User: The target is the DUF2622 domain-containing protein from Pseudomonadota, and the binder is a nanobody.
Target sequence: MAKFTVRVVLQGASWEDYEDLHEAMEQLGFLRYLIGKNDNKVQLPDAEYNYDGVIDDMHEVLRRAKRAAGRVGKESSILVTKAAGRTWSNLDPY
Starting nanobody: QVQLVQSGGGLVQAGGSLRLSCAASVRSFDAVSLGWYRQAPGKQRELVADIRSTGTTNYADSGKGRFTISRDNAKNTVYLQMNRLKPEDTAVYYCHAKHIWAPGGQAWGQGTQVTVSS

Here is the predicted structure of the unmutated complex.
């Protein structure tokens, strides 16, 4: 099962624009947390989302993230990374 | 625009207590981590305490054991309870908010003077 990290940055965006982005992203399966080994959730750094759904093609994940970001009235820059693995330090509990 | 409106503060005798409050005008308070910083004349602003959106707290050594940070999510408000105040606690205290979804998203309150007399 493929896992993806997706970074979305909005141009000229307010806090409310990022809140709209969060809602749109979540509706399409992009979450602001990672799940660790003991089902512990940790918050991702700013602007980063986790996709751990049924799509395993990074281009399809990008199209899906574009659809979510398109619901917000700001220009976006999006990077999708198909993860071979992920590790972290000093992320807050979710 | 995000506003952080502080209240509380003032003049108090050493050994006394004060409670600082900061109300945040935000749509999603659960997406905000909050903290209190202070700045004495001629010194750099320093962290006093912070509380994450999850409720997890962190305290600087200067106030540990005497200060308690808390948040009331129903009122979009963060508090700093300061007990056993010392003259060295005299400073302007600032409320700080960090939005956990927005890159570089942070805001500062207007500041409130706390003066502790001996």
């Amino acid at each position: 099962m493929a896992k993806f990290t997706v970074r979305v940055v909005l141009q000229g965006a307010s806090w409310e624009d990022y809140e709209d982005l969060h809602e749109a992203m979540e509706q399409l399966g992009f979450l602001r947390y990672l799940i660790g080994k003991n089902d512990n959730k940790v918050q991702l750094p700013d602007a980063e989302y986790n996709y751990d759904g049924v799509i395993d093609d990074m281009h399809e994940v990008l199209r899906r993230a574009k659809r979510a970001a398109g619901r917000v009235g700001k220009e976006s820059s999006i990077l999708v990374t198909k993860a071979a693995g992920r590790t972290w330090s000093n992320l807050d509990p979710y | 625009q995000v506003q952080l409106v502080q209240s509380g503060g003032g003049l108090v005798q050493a050994g006394g207590s004060l409670r600082l409050s900061c109300a945040a005008s935000v749509r999603s308070f659960d997406a905000v981590s909050l903290g209190w910083y202070r700045q004495a004349p001629g010194k750099q602003r320093e962290l006093v305490a912070d509380i994450r959106s999850t409720g997890t707290t962190n305290y600087a050594d200067s106030g540990k054991g005497r200060f308690t940070i808390s948040r009331d999510n129903a009122k979009n408000t963060v508090y700093l309870q300061m007990n056993r105040l010392k003259p060295e606690d005299t400073a302007v205290y600032y409320c700080h908010a960090k939005h956990i979804w927005a890159p570089g998203g942070q805001a500062w309150g207007q500041g409130t003077q706390v003066t502790v007399s001996s």
Every structure and outcome here is computed, not measured: they are predictions of binding, based on how a model rates the interface. Residues are numbered sequentially along each chain. The first trial makes one change in CDR2, Thr54 to Ser. What does losing that methyl group do?

Expert: Very little: the modelled interaction is about as strong as before, so the starting design stays the running best. Thr54 rests against the target's Tyr94, while Ser54 makes no steady contact with the target. The likely reading is that the contact with Tyr94 contributes little.

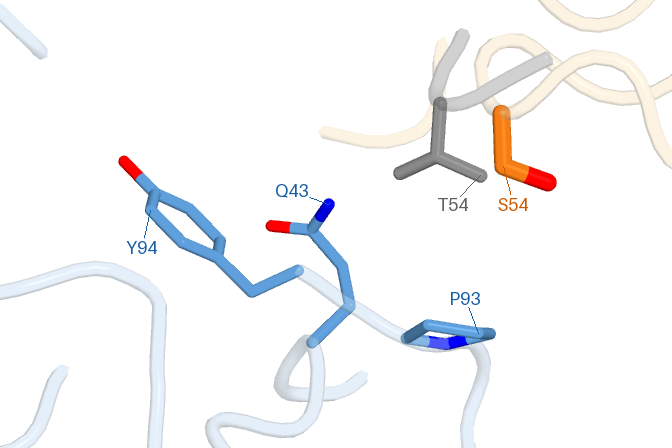
Thr54 to Ser, with the old side chain in gray, the new one in orange, and the target's Gln43, Pro93 and Tyr94 in blue. Here and below, any dashes link polar atoms that lie close in one sampled model; some don't hold up in repeat predictions, and the text doesn't count them.

User: The next trial moves to CDR1, with Ser28 to Phe. Ser28 hydrogen-bonds to the target's Glu19 and lies against it. How does a large aromatic ring do there?

Expert: By the model, binding is neither more nor less likely, and the change is not carried forward. Phe28 still lies against Glu19 and now reaches the target's Glu23 too. Its backbone hydrogen-bonds to Glu19, in place of the serine side chain's bond. Nearby, the binder's Arg27 gains a salt bridge with Glu23. One inference is that the wider contact only makes up for the lost side-chain bond, since a phenyl ring can't hydrogen-bond to an acid.

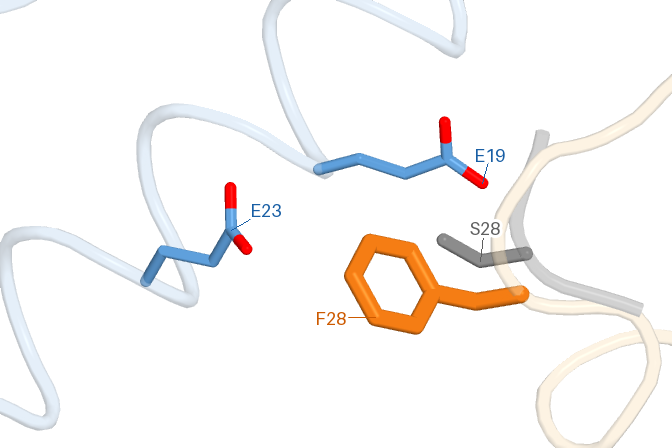
Ser28 to Phe, shown with the target's Glu19 and Glu23.

User: The third trial pairs two changes on the starting design: Thr54 to Ser again, and Ile100 to Asp in CDR3. What happens when they come together?

Expert: The modelled interaction gets plainly stronger, and this pair becomes the running best. Ser54 now touches the target's Pro93. At position 100 the listed contact is the same before and after, a hydrogen bond from the binder's backbone to the target's Arg32. Arg27 loses its side-chain bond to the backbone of Glu16.

Thr54 to Ser did nearly nothing alone, so Ile100 to Asp probably matters more, though the two may work together. The contacts don't explain the gain. Perhaps a polar side chain simply suits this spot better than a greasy one.

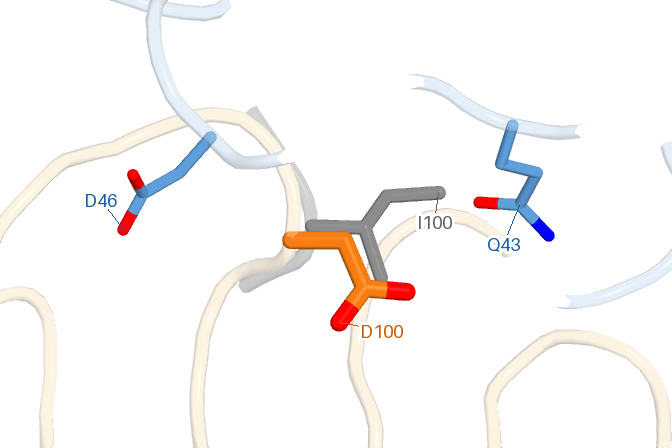
Ile100 to Asp, shown with the target's Gln43 and Asp46.

User: With Ser54 and Asp100 in place, the next trial changes Trp101 to Asp and Gly105 to Leu, both in CDR3. Trp101 lies across the target's Glu19, His22 and Arg32. What do this pair do?

Expert: The design becomes much less likely to bind, by the model, and the running best stands. Asp101 hydrogen-bonds to the target's His22 and touches Tyr18 and Ala47, but the broad tryptophan contact is gone, and so is its backbone-to-backbone bond with Ala47. Leu105 does gain contact with the target's Trp15 and Tyr18, where Gly105 only grazed Trp15.

Elsewhere, His99 loses its hydrogen bond to Glu19, and Ala107 loses its contact with Trp15. A likely reason is the loss of a large aromatic surface at 101, but the pair can't be separated.

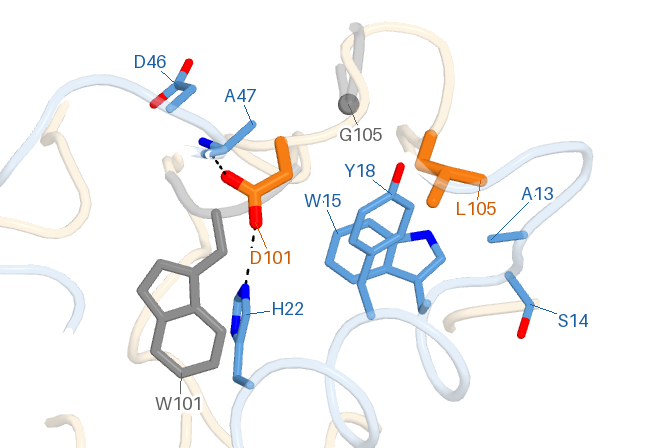
Trp101 to Asp and Gly105 to Leu, shown with the target's Ala13, Ser14, Trp15, Tyr18, His22, Asp46 and Ala47.

User: The next trial joins Val32 to His in CDR1 with Gly105 to Asp in CDR3. Both positions are near the target's Trp15. Does more polarity there help?

Expert: No, the predicted binding is plainly weaker, and neither change is kept. His32 still rests on Trp15, as Val32 did, and Asp105 only grazes it, as glycine did. The losses lie around them: Ser28's backbone bond to Glu19, Ser53's hydrogen bond to Gln43, and Ala107's contact with Trp15. Arg27 gains contact with Glu16 and a bond to its backbone. Polar or charged groups may sit poorly beside the tryptophan, though the trial can't say which change does the harm.

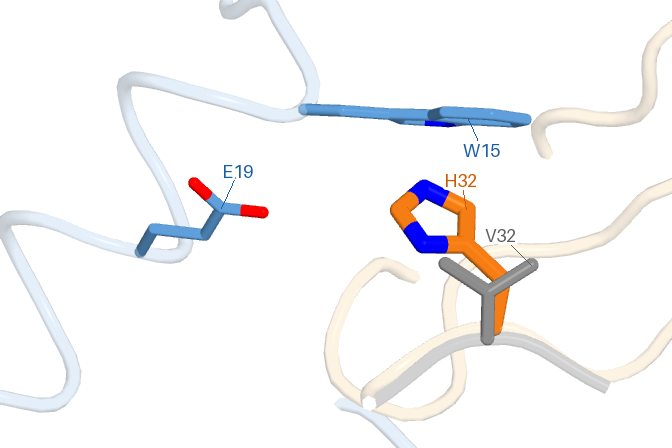
Val32 to His, shown with the target's Trp15 and Glu19.

User: Two CDR3 alanines change next: Ala97 to Met and Ala107 to Ser. Ala107 rests on the target's Trp15, and Ala97 just grazes it. How does the design fare?

Expert: Much worse: the modelled interaction weakens sharply, and the running best is unchanged. The model can't place either new side chain with confidence, so there are no reliable new contacts to describe. Methionine is far bulkier than alanine and may crowd the loop, but that is a guess, and the serine may share the blame.

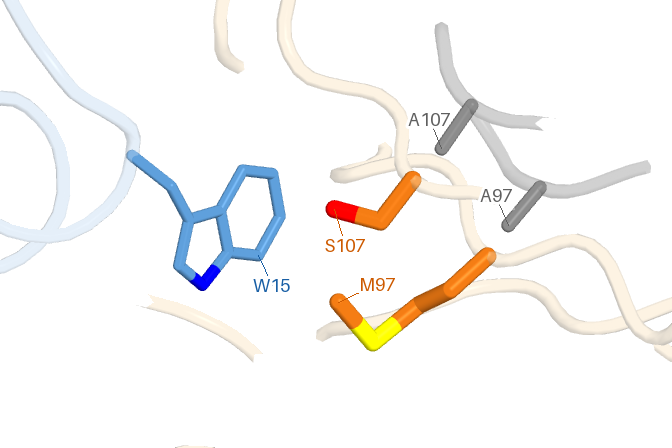
Ala97 to Met and Ala107 to Ser, shown with the target's Trp15.

User: Ala97 changes again, this time to Gly, together with Lys98 to Thr. Lys98 lies close to the target's Asp46. What does the model make of that?

Expert: It rates the design plainly less likely to bind, and the running best stays. Gly97 grazes Trp15 much as alanine did. Thr98 also grazes Trp15, but no longer reaches Asp46. Ser54 loses its contact with Pro93 and Trp101 its backbone bond with Ala47, while Arg27 gains bonds at Glu16 and Glu19. Losing a positive charge near an acidic residue is a plausible cause, but the change to glycine came with it.

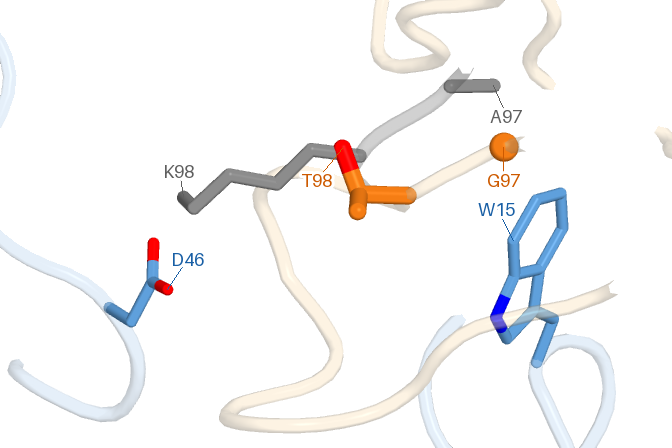
Lys98 to Thr and Ala97 to Gly, shown with the target's Trp15 and Asp46.

User: The next trial makes a single change, Ala107 to Trp, which sets a large ring against the target's Trp15. Is more aromatic surface useful there?

Expert: Not by this prediction: the modelled interaction gets plainly weaker, and Ala107 stays. Trp107 does lie against Trp15, as alanine did, and Trp101 gains contact with the target's Tyr18. But Arg27 shifts from Glu19 towards Glu16, and Ser28 loses both its backbone bond to Glu19 and its contact there. The ring is probably too big for the space, pushing neighbouring contacts out of place.

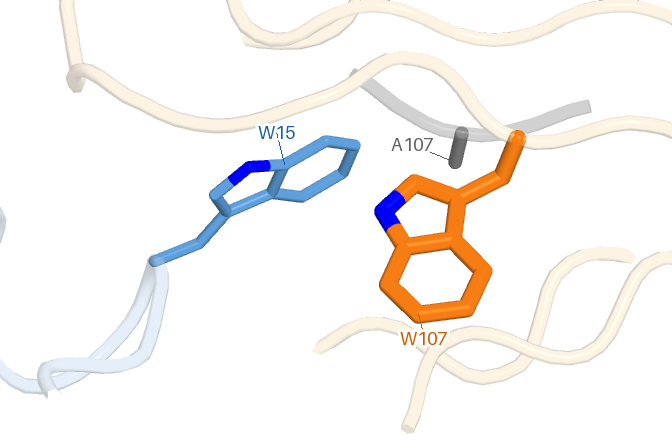
Ala107 to Trp, shown with the target's Trp15.

User: Asp100, part of the running best, changes to Asn. The side chain keeps nearly the same size but loses its charge. Does the charge matter?

Expert: Apparently not much, as the predicted binding holds level and Asp100 is retained. The backbone of residue 100 bonds to the target's Arg32 with either side chain. That suggests polarity, more than negative charge, is what suits this position.

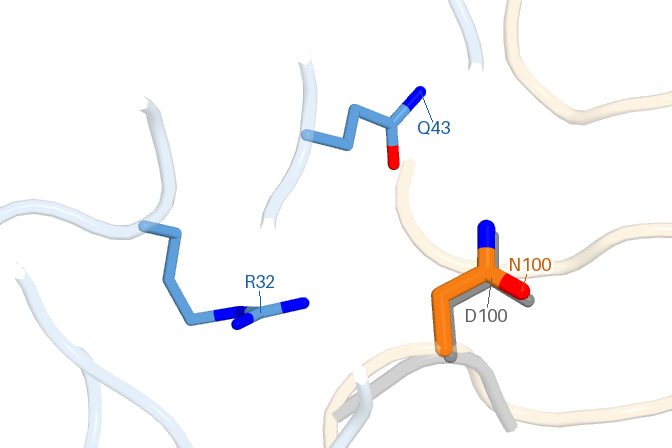
Asp100 to Asn, shown with the target's Arg32 and Gln43.

User: In CDR3, His99 changes to Phe. The histidine rests on the target's Trp15 and Glu19 and hydrogen-bonds to Glu19. Can a purely greasy ring replace it?

Expert: It can't, by the model, which finds binding much less likely, so His99 remains. Phe99 keeps the contact with Trp15 and Glu19 and adds Tyr18, yet it loses the hydrogen bond to Glu19. The backbone bond from Asp100 to Arg32 also goes, along with the contacts of Ser28 with Glu19 and Ala107 with Trp15. More ring contact evidently doesn't compensate, probably because phenylalanine can't bond to the acidic Glu19.

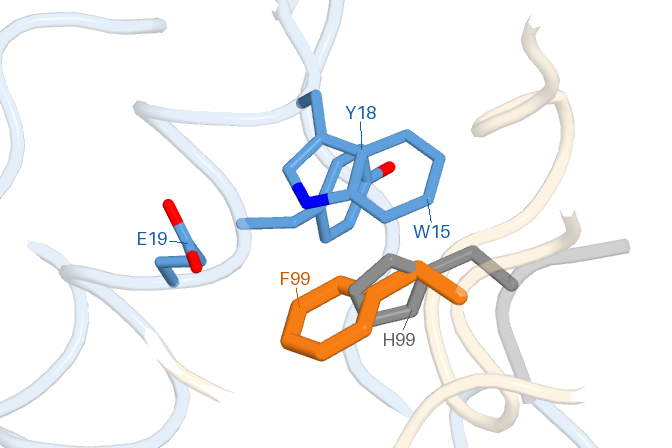
His99 to Phe, shown with the target's Trp15, Tyr18 and Glu19.

User: The next trial changes Ser28 to Tyr in CDR1 and Arg52 to Met in CDR2. Arg52 forms a salt bridge with the target's Asp92. What is the combined effect?

Expert: The modelled interaction weakens plainly, and both changes are dropped. Tyr28 keeps the backbone bond to Glu19 and gains contact and a hydrogen bond with Glu23. Met52 still touches Asp92, but the salt bridge is gone, as is Trp101's backbone bond with Ala47. The missing charge pair at 52 is the likelier cause, because Tyr28 adds contacts and Phe28 was neutral earlier. No trial tests either change alone, though.

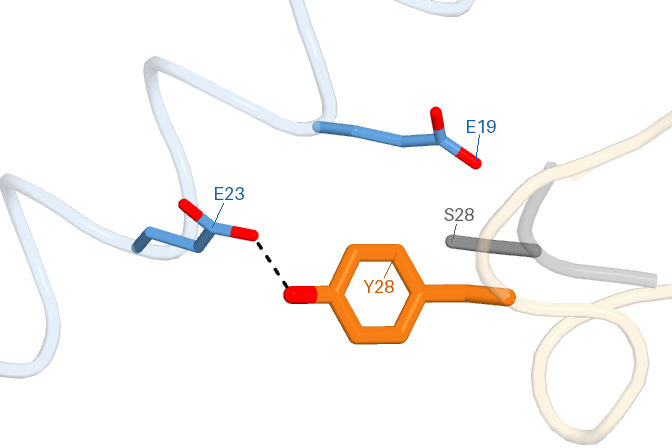
Ser28 to Tyr, shown with the target's Glu19 and Glu23.

User: Arg27 in CDR1 forms salt bridges with the target's Glu19 and Asp20. The next trial changes it to Asn, along with Ser54 to Asn in CDR2. Can neutral polar groups serve?

Expert: The model says the design is plainly less likely to bind, so the running best keeps Arg27 and Ser54. Asn27 hydrogen-bonds to Glu16 and rests on it, but both salt bridges are lost. Asn54 swaps contact with Pro93 for a hydrogen bond to that residue's backbone. Further off, Ala107 lets go of Trp15 and Ser53 of Gln43. Losing a positive charge opposite acidic residues probably hurts, though Asn54 may contribute.

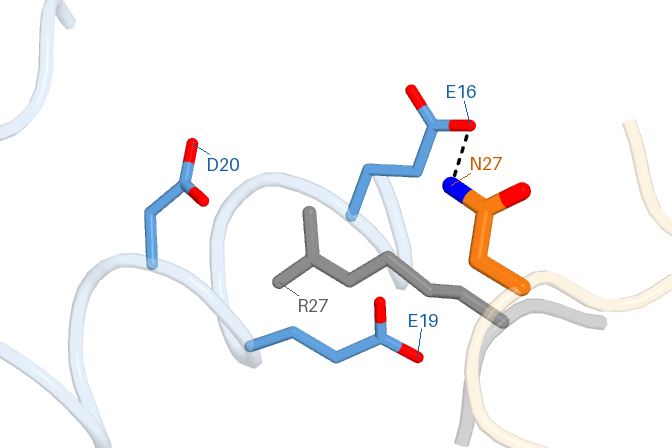
Arg27 to Asn, shown with the target's Glu16, Glu19 and Asp20.

User: Thr56, in CDR2, grazes the target's Pro93. It changes alone, to Ile. What does the greasier side chain do at this edge?

Expert: The predicted binding gets plainly stronger, and Ile56 joins Ser54 and Asp100 in the running best. Ile56 itself makes only slight contact, with Asp92 and Pro93. The clearer difference is next door, where Ser54 now touches Asp92 and hydrogen-bonds to it. Isoleucine may suit the edge beside the proline and help settle the loop, but its own contacts are too light to prove that.

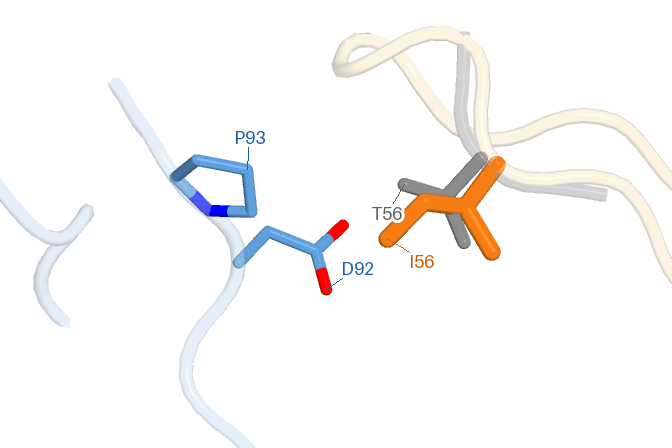
Thr56 to Ile, shown with the target's Asp92 and Pro93.

User: On that new running best, Ala102 in CDR3 changes to Gln. Alanine rests on the target's Tyr18. Does a longer polar side chain find more to hold?

Expert: It finds more, yet the modelled interaction is plainly weaker and Ala102 stays. Gln102 still touches Tyr18 and adds hydrogen bonds to Trp15 and to the backbone of Ala13. Pro103 gains contact with Asp46. Against that, Asp100 loses its backbone bond to Arg32. The longer side chain may disturb the loop, at a cost greater than its new bonds repay.

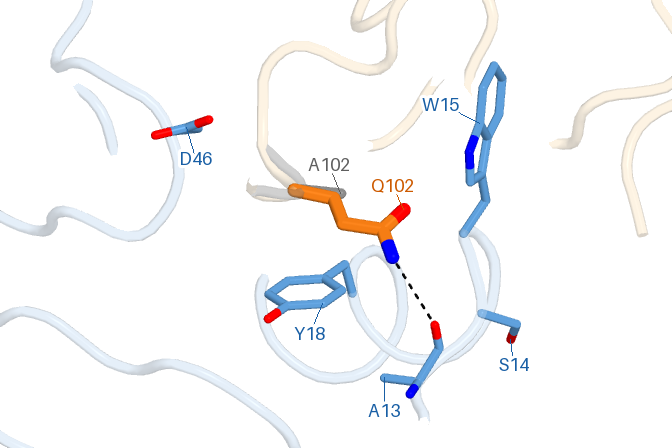
Ala102 to Gln, shown with the target's Ala13, Ser14, Trp15, Tyr18 and Asp46.

User: The next trial combines Arg27 to His with Ala97 to Met. Arg27 now has salt bridges with the target's Glu16, Glu19 and Asp20. What follows?

Expert: A large drop: the design is much less likely to bind, by the model, and neither change is carried on. His27 only touches Glu16, with all three salt bridges gone. Met97 rests on Trp15, which alanine merely grazed. Val32 loses its contact with Trp15, and Ser54 loses its contact and bond with Asp92. The lost charge pairing is a reasonable suspect, and so is the bulk of methionine.

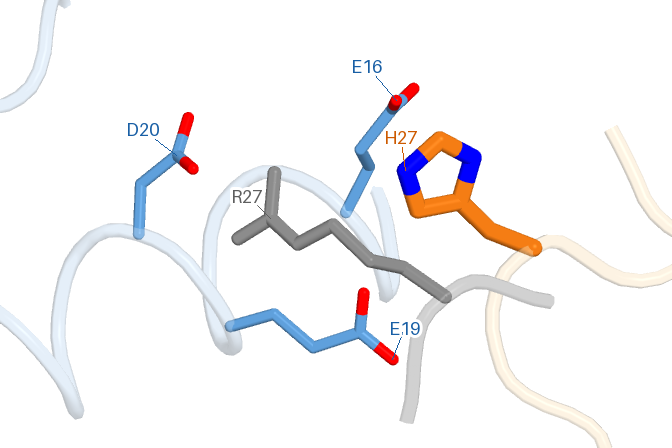
Arg27 to His, shown with the target's Glu16, Glu19 and Asp20.

User: Gln106, late in CDR3, grazes the target's Trp15. It changes to Ile. Does a greasy side chain gain a hold?

Expert: No real difference appears: the predicted binding is about the same, and Gln106 is kept. Ile106 has no steady contact with the target. Since the glutamine barely met Trp15 to begin with, this position probably carries little of the interface.

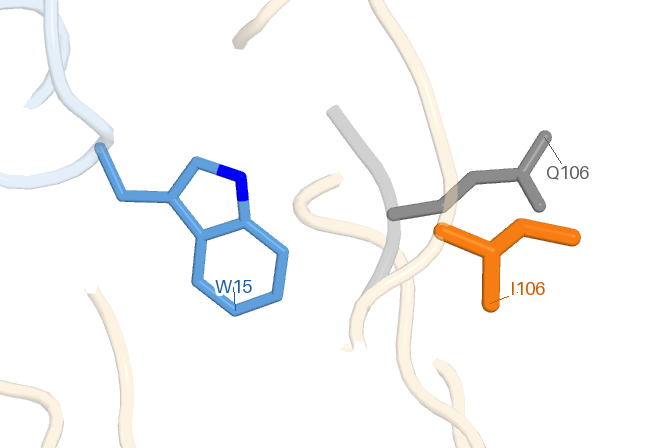
Gln106 to Ile, shown with the target's Trp15.

User: Which design is the overall best, and how does it compare with the start?

Expert: It is the one carrying Thr54 to Ser, Thr56 to Ile and Ile100 to Asp. The model rates it far more likely to bind than the starting nanobody, and is confident of the interface it predicts.
Final design: QVQLVQSGGGLVQAGGSLRLSCAASVRSFDAVSLGWYRQAPGKQRELVADIRSSGITNYADSGKGRFTISRDNAKNTVYLQMNRLKPEDTAVYYCHAKHDWAPGGQAWGQGTQVTVSS

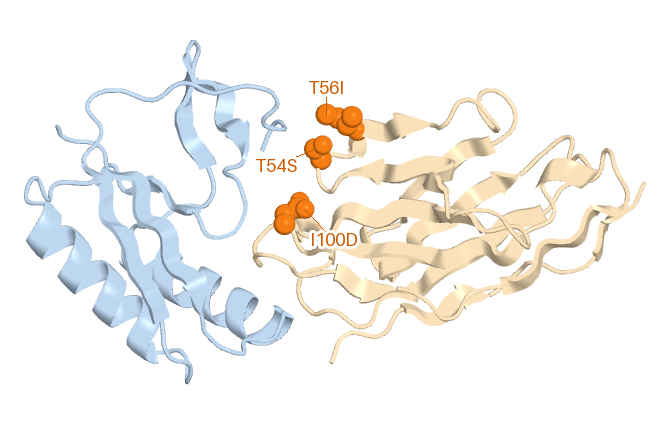
The whole final complex, with the target in pale blue, the nanobody in pale orange, and the side chains that differ from the start as orange spheres.

User: What, then, does this target want from a binder?

Expert: The predictions favor positive charge opposite the target's acidic residues. Arg27 faces Glu16, Glu19 and Asp20, Arg52 faces Asp92, and Lys98 faces Asp46. Every trial that removes one of these charges does worse, though always alongside a second change.

Around the target's Trp15, they favor a close fit over bulk. Ala107 is best left small, since tryptophan alone weakens the prediction. Methionine at 97 appears only in pairs that fall sharply, so it is a risk, not a proven fault. Ala102, against Tyr18, also does better than a longer polar side chain.

His99 needs both its ring and its hydrogen bond to Glu19, as phenylalanine shows. Trp101 covers Glu19, His22 and Arg32, and a broad aromatic looks right there, though its replacement was tested only in a pair.

Position 100 favors a polar side chain, with aspartate and asparagine about equal. Isoleucine at 56 helps at the edge near Asp92 and Pro93, where a small serine at 54 fits well. Positions 28, when changed to phenylalanine, and 106, when changed to isoleucine, make little difference.

The main things to avoid are giving up charge pairs, crowding the loop beside Trp15, and counting contacts as gains in themselves: several changes add contacts and still weaken the predicted binding.